A binder for this site on a bacterial DUF3842 domain-containing protein had to cover greasy side chains and exposed backbone on the target's strands and loops, while accommodating the charged and polar groups around them. Burying a nonpolar surface is favorable, but burying a polar group without a partner is costly.

The target sequence was: MRIPLVLVIDGQGGGLGKELIEQVRIYLPAEEFSYTLLACGTNSAATQNMLKSGADLGATGESAIIYNAQKADYILGPAGILSANSLLGELSPAMANSIGSSEAIKYIVPINKCRVRIADDNLPLPQRITDCVKMFVSDFKFMLQNS

The starting design, a 69-residue minibinder with three helices at the interface, was: MTKEERIKRKARKAARKAIAAGQFTPKELVAMLKAFLEQLKEEGGDPDIIIYTEAGLETAKKLLAEALS

The predicted pose of the binder on its target:
Amino acid sequence: MRIPLVLVIDGQGGGLGKELIEQVRIYLPAEEFSYTLLACGTNSAATQNMLKSGADLGATGESAIIYNAQKADYILGPAGILSANSLLGELSPAMANSIGSSEAIKYIVPINKCRVRIADDNLPLPQRITDCVKMFVSDFKFMLQNS
Amino acid sequence: MTKEERIKRKARKAARKAIAAGQFTPKELVAMLKAFLEQLKEEGGDPDIIIYTEAGLETAKKLLAEALS
């Protein structure tokens, strides 16, 4: 059986990625579970921070992310890793394409930097649709008041 | 055992595990770690991370040499 490759992707200072790695090691201790924890930062500071937190291996940059996203079984990171030019431009279109097209399961921490809002997935589908529309309508009305 | 030797031991173990699991060939891991190490040295990266990456790279190179023999 193949050992899982768990990939954490982050940018900027790597703070979210650091916390993700810490939590993974808490709930999947390396002494009890066989997997490789790979940290890929969009920049070197993010990668270093994630390695300090307990990742097994680290790599930095567009080529590393594009390549390793296709190898991974699981990808964790902020919601911005799915959106081209997010993370203040650190996440290139090619990176986003490779991550999104990967067969890996994506585990995404929602943050407001990528202009994406996601309805609660614990609700029945009709309720999720209603909540999605309500969020849009609320924002639309607010923008009309302040334009 | 020194902090530096503990860091090297962890790096060697991680590199051996990833290659043994078939997640990377020795050649792939050499290329990946070499590129990261170059960035660290150019930017003045954390000394402990440089030691970690160097030890992993050295291990990957040894395993590459063994695979070619």
């Amino acid at each position: 059986m193949r050992i899982p490759l768990v990939l954490v992707i982050d940018g900027q200072g790597g703070g979210l990625g650091k916390e993700l790695i810490e939590q993974v090691r808490i709930y999947l201790p390396a002494e009890e579970f066989s997997y490789t924890l790979l940290a890929c930062g969009t920049n070197s500071a993010a990668t270093q921070n994630m390695l300090k937190s307990g990742a097994d291996l680290g790599a930095t940059g567009e080529s590393a992310i594009i390549y390793n996203a296709q190898k991974a079984d699981y990808i964790l990171g902020p919601a911005g890793i799915l959106s081209a030019n997010s993370l203040l431009g650190e996440l290139s279109p090619a990176m986003a394409n490779s991550i999104g097209s990967s067969e890996a399961i994506k585990y995404i921490v929602p943050i407001n930097k990528c202009r994406v809002r996601i309805a609660d997935d614990n609700l029945p589908l009709p309720q999720r649709i209603t909540d999605c529309v309500k969020m849009f309508v609320s924002d639309f009305k607010f923008m009309l008041q302040n334009s | 055992m020194t902090k530096e030797e503990r860091i090297k031991r962890k790096a060697r173990k991680a590199a051996r595990k990833a290659i043994a699991a078939g997640q990377f060939t020795p050649k792939e891991l050499v290329a990946m770690l070499k590129a990261f190490l170059e960035q660290l040295k150019e930017e003045g990266g954390d000394p402990d991370i440089i030691i970690y990456t160097e030890a992993g790279l050295e291990t990957a190179k040894k395993l590459l040499a063994e695979a070619l023999s």

Every structure and binding outcome here came from computation rather than experiment. Each round mutated the working design, the best one up to that point, and was compared with it.

Round 1 tried Q23→F in the loop after the binder's first helix. The glutamine hydrogen-bonded to target T36 and the backbone of target I3 and P4, and lay against target L5. Regarding the target, the variant was a worse predicted binder than the working design. The ring covered the same residues and the binder's backbone still bonded to target K71, but the side-chain hydrogen bonds were gone, probably leaving polar groups unsatisfied.

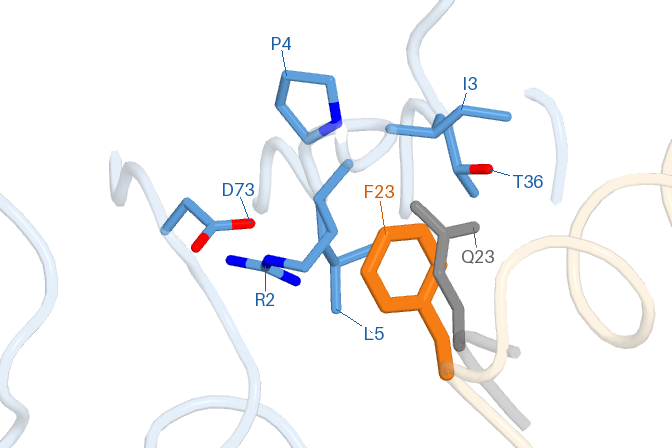
Q23→F beside target I3, P4, L5 and T36, with the old side chain in gray, the new one in orange and target residues in blue. The close-ups each come from a single predicted structure, whose polar contacts are dashed; the text follows the consensus of the predictions, so the two can differ.

Round 2 replaced the same glutamine, with its bonds to target I3, P4 and T36, through Q23→K. This made for a worse binder in the model. Lysine formed a salt bridge with target D73, which apparently did not repay the loss of those hydrogen bonds.

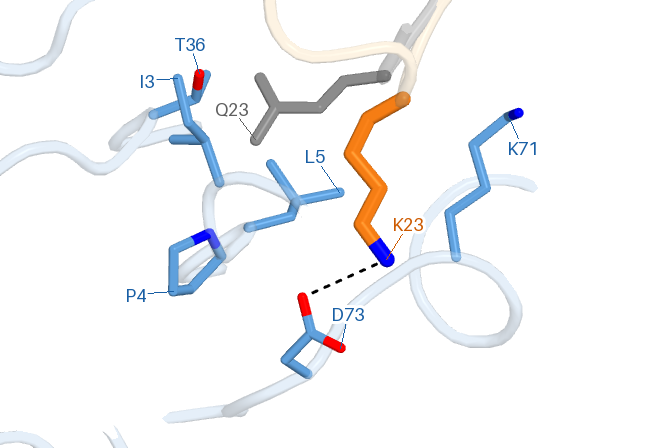
Q23→K with target I3, P4, T36 and D73.

Round 3 made Y52→F in the third helix, where tyrosine rested on target D56 and hydrogen-bonded to its backbone. Basically, predicted binding stayed where it was. Phenylalanine lay against target L51 and D56, so either the hydroxyl contributed little or the added packing offset its loss. The working design kept tyrosine.

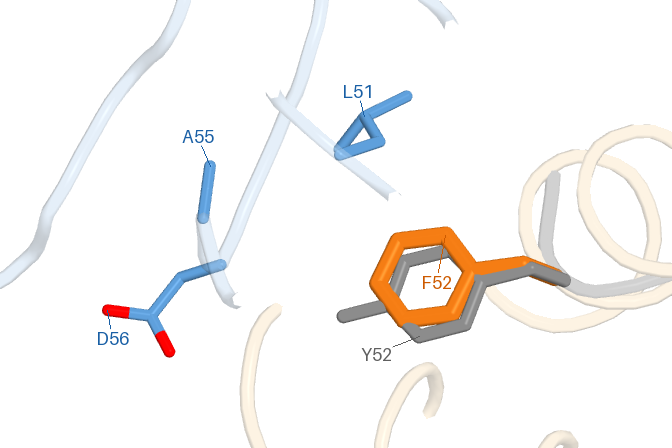
Y52→F with target L51, A55 and D56.

Round 4 combined Q39→W in the second helix with I49→L in the third. The glutamine touched target T60, and the isoleucine sat against target Q48, L51 and K52. The computed effect on target engagement was a large reduction. No reliable bound arrangement emerged, so contacts could not explain the loss or assign it to either mutation.

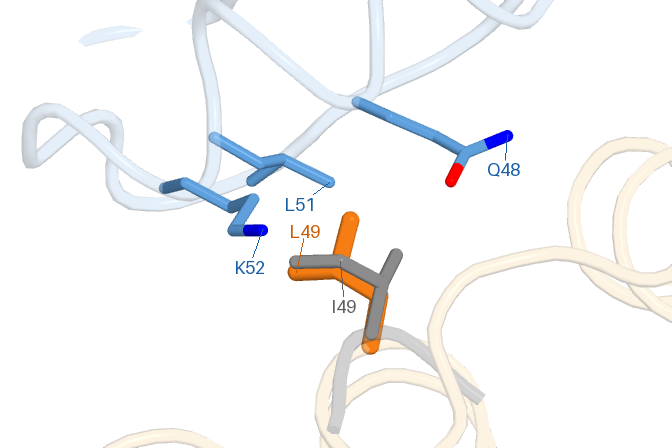
I49→L with target Q48, L51 and K52.

Round 5 tested A21→G in the first helix, where alanine touched target I3. The mutation was worth a look because it improved predicted binding. Glycine made a backbone-to-backbone hydrogen bond with target I3, and binder K17 and Q23 also settled against that residue. Removing the methyl group probably let the chains approach more closely. G21 entered the working design.

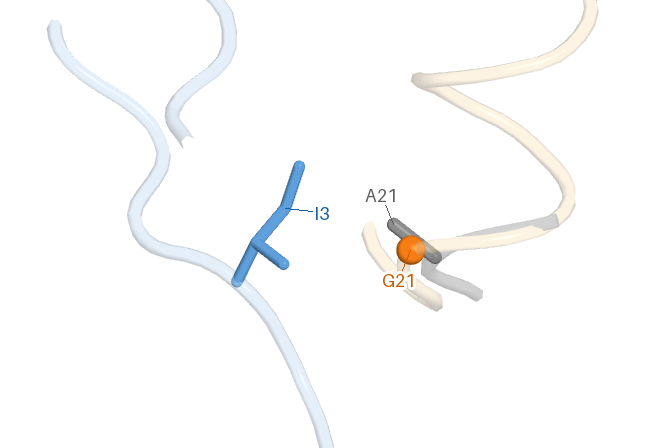
A21→G next to target I3.

Round 6 paired G21→A with L29→I in the second helix. The glycine bonded to the backbone of target I3, and the leucine lay on target L57. The variant was a worse predicted binder than the working design. Alanine again traded the hydrogen bond for simple contact, isoleucine only grazed target L57, and binder F36 lost target G58 and A59. Undoing the previous mutation could have been enough, leaving the isoleucine's share uncertain.

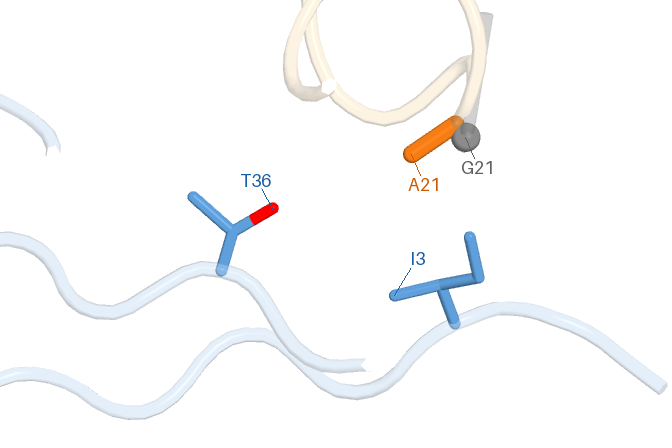
G21→A with target I3 and T36.

Round 7 introduced L40→T in the second helix and G45→L in the following loop. The leucine leaned on target Q48, which the glycine scarcely reached. Against the target, the pair made for a much worse binder in the model. Threonine nearly lost target Q48, while the new leucine contacted target S44 and Q48. Weaker packing at position 40 or strain from replacing a flexible loop glycine could have been responsible.

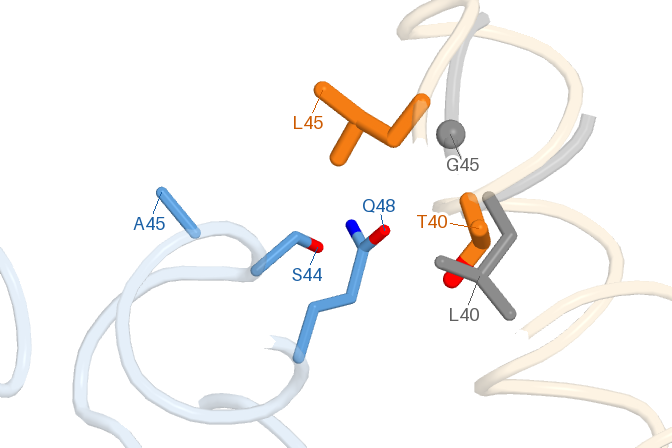
G45→L and L40→T with target S44, A45 and Q48.

Round 8 made I49→Y, replacing the isoleucine that sat against target Q48, L51 and K52. This pushed predicted binding sharply downward. Tyrosine kept target L51 and K52 but not Q48, while binder D46 stopped packing against target K52 and binder L29 left target L57. The ring was probably too bulky and shifted the binder.

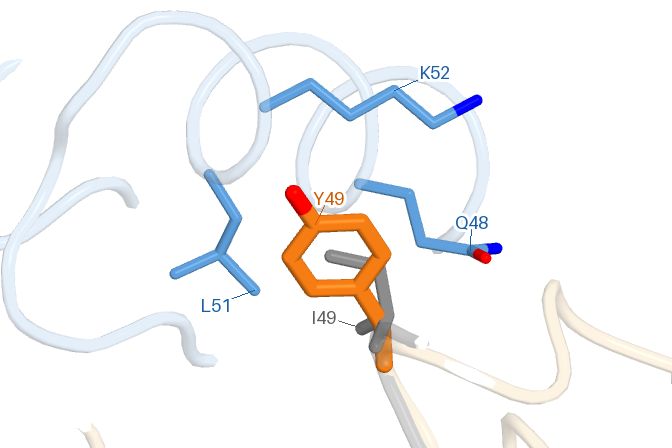
I49→Y with target Q48, L51 and K52.

Round 9 tried F24→L in the first loop, where phenylalanine then lay against target L5 and K71. Computed target engagement was greatly reduced. Leucine only brushed target L57 and N68, and binder Q23 and M32 lost their packing on target I3 and L57, respectively. The position seemed to need the reach and flat face of an aromatic ring.

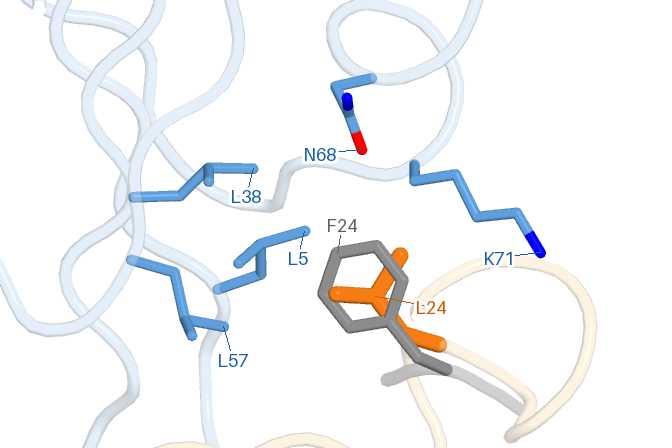
F24→L with target L5, L57, N68 and K71.

Round 10 combined Q23→R and F24→Y. In the working design, the glutamine's side chain simply rested on target I3 and L5, and the phenylalanine on target L5 and K71. The pair was of interest because it improved predicted binding. Arginine hydrogen-bonded to the backbone of target I3 and K71 and formed a salt bridge with target D73, despite nearing the positive target R2. Tyrosine lay on target L57 and K71 and bonded to target N68. Either set of polar contacts may have helped, and both mutations were carried forward.

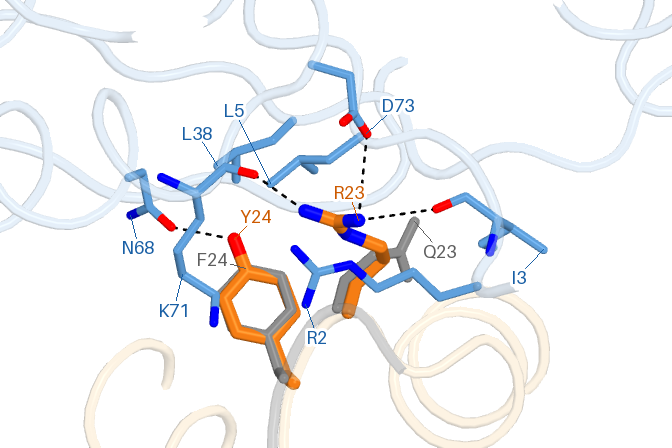
Q23→R and F24→Y with target R2, I3, N68, K71 and D73.

Round 11 made L29→F and F36→L in the second helix. The leucine touched target L57, while the phenylalanine spanned target T47, L51, G58, A59 and T60. The variant was a far worse predicted binder than the working design. F29 still reached target L57, but L36 retained only target G58. Losing that broad cover was a likely cause, although the larger residue at 29 may also have displaced binder Y24 and M32, which came off target L57.

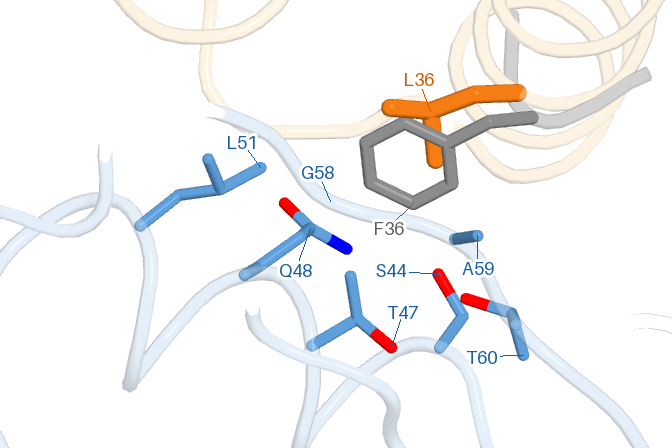
F36→L with target T47, L51, G58, A59 and T60.

Round 12 brought R23→F together with D46→F in the second loop. The arginine had polar contacts with target I3, K71 and D73, and the aspartate a salt bridge with target K52. Together the mutations made for a much worse binder in the model. Both rings found surfaces to lie on, but the salt bridges vanished, as did the bond from binder G21 to target I3. Nonpolar contact seemed a poor substitute here, though the cost could not be divided between the positions.

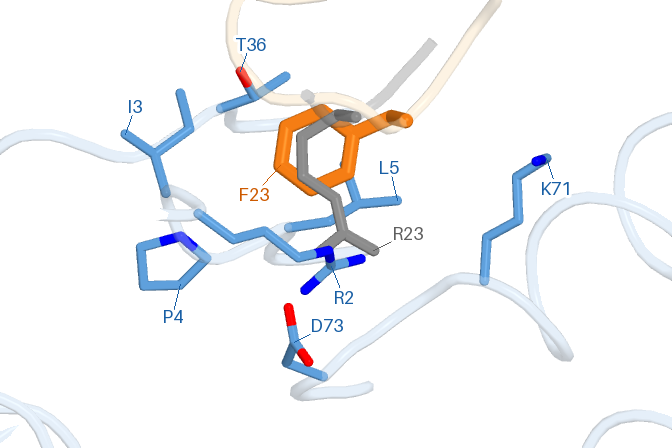
R23→F with target R2, I3, P4, L5 and D73.

Round 13 tested R23→E and Y52→R. The arginine paired with target D73 and bonded to the backbone of target I3, while the tyrosine rested on and bonded to target D56. Overall, this pushed predicted binding downward. Glutamate bonded instead to target T36 and the backbone of target L5, and R52 to the backbone of target L51, A55 and D56. Binder Y24 and L29 both left target L57, and the new hydrogen bonds may not have compensated for that lost packing.

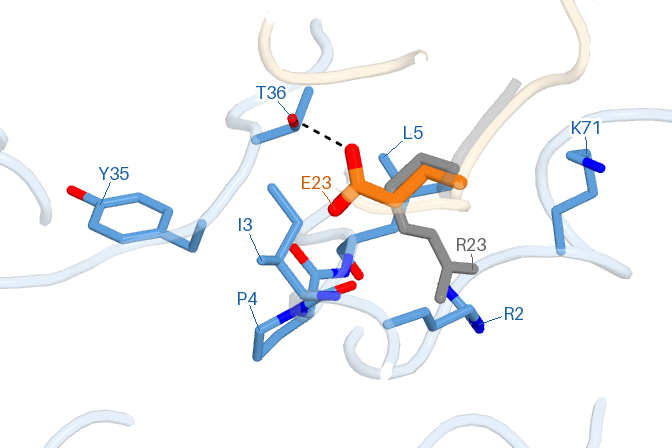
R23→E with target R2, I3, L5 and T36.

Round 14 made G21→W, replacing the glycine that bonded to the backbone of target I3. The computed effect was reduced target engagement. Tryptophan spread over target I3, S34 and Y35, but the backbone bond disappeared, and binder K17 lost its hydrogen bond to target Y35 and salt bridge with target D56. As with alanine, a side chain here probably held the chains apart.

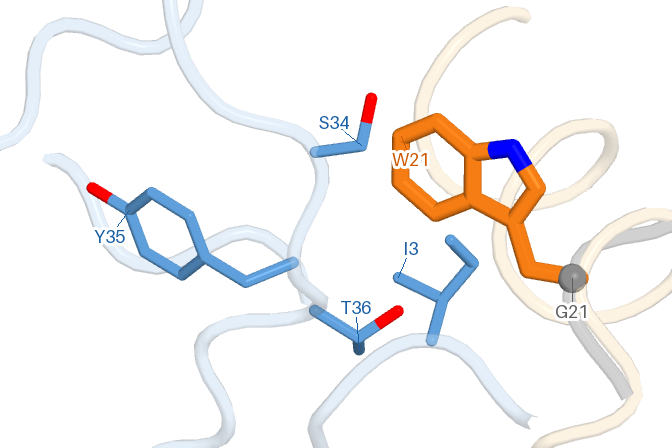
G21→W with target I3, S34 and Y35.

Round 15 combined A18→E in the first helix with L33→Y in the second. The alanine made only marginal contact with target T36 and L57, and the leucine with target L57 and G58. The pair was notable because it severely impaired predicted binding. The model could not place this binder with confidence, so crowding or a buried charge remained only guesses.

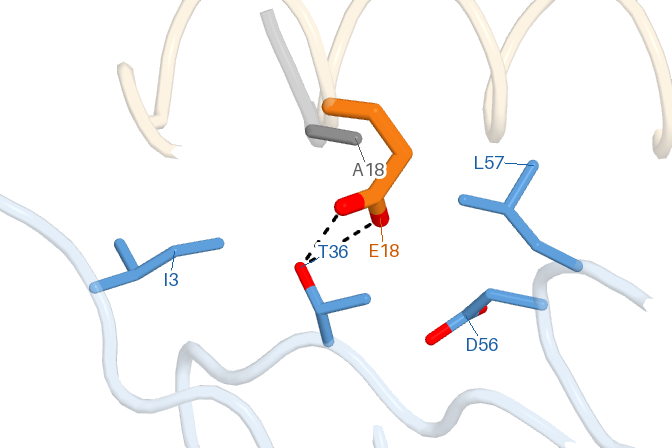
A18→E with target T36, D56 and L57.

Round 16 paired R23→N with I49→V. The arginine bonded to target I3, K71 and D73 while close to target R2, and the isoleucine sat against target Q48, L51 and K52. The variant was a better predicted binder than the working design. Asparagine gave up the salt bridge but bonded to target T36 and the backbone of target I3 without charge repulsion. Valine kept target Q48 and K52, while binder Y52 picked up target L51. Either shorter side chain may have eased the fit, and both were kept.

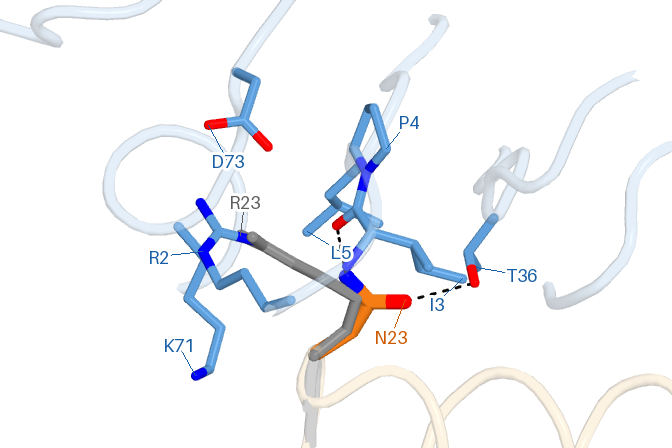
R23→N with target R2, I3, T36 and D73.

Round 17 made E28→W and L29→Y in the second helix. The glutamate hydrogen-bonded to target Y67 and formed a salt bridge with target K71, and the leucine lay on target L57. This made for a far worse binder in the model. Tryptophan still bonded to target Y67 and tyrosine still touched target L57, but the salt bridge was lost, and binder M32 and F36 came off target A59. The missing charge, the added bulk or both could have been the cause.

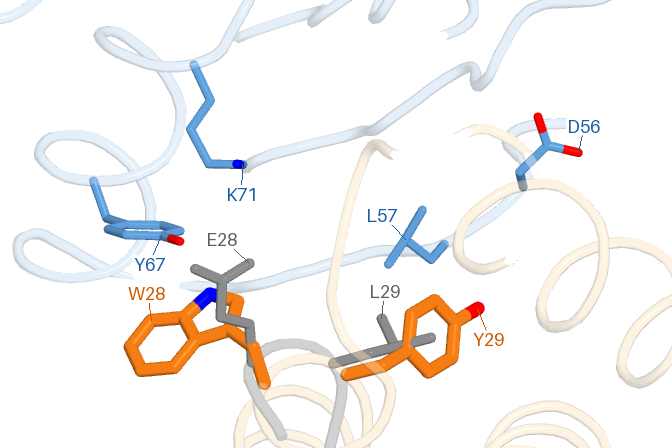
E28→W and L29→Y with target L57, Y67 and K71.

The best design overall came from round 16 and differed from the start by A21→G, Q23→N, F24→Y and I49→V. It had a confidently modelled interface and was predicted to bind far better than the starting design.

Its sequence was: MTKEERIKRKARKAARKAIAGGNYTPKELVAMLKAFLEQLKEEGGDPDVIIYTEAGLETAKKLLAEALS

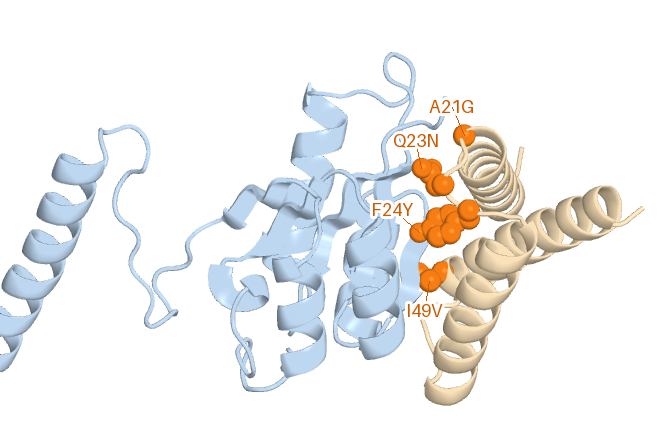
The whole final complex, with the target in pale blue, the binder in pale orange and the side chains that differ from the start as orange spheres.

The predictions favored a nonpolar center, with binder L29, M32 and F36 covering the target's strand from L57 to T60 and F36 also reaching target T47 and L51. Near target I3, they favored glycine at binder position 21 and a side chain at 23 able to hydrogen-bond to the target's backbone, with asparagine in the best design. They also favored an aromatic ring at 24, a compact branched residue at 49, and either tyrosine or phenylalanine at 52. Around the rim, the best design retained salt bridges from binder K17, E28 and D46 to target D56, K71 and K52, respectively.

The predictions argued against alanine or tryptophan at 21, phenylalanine or lysine at 23, leucine at 24 and tyrosine at 49. Replacing binder E28, L29, F36, L40 or D46 also fared poorly, but only in paired mutations, so those warnings were less certain. Across the site, they favored close fit and satisfied polar groups over added bulk.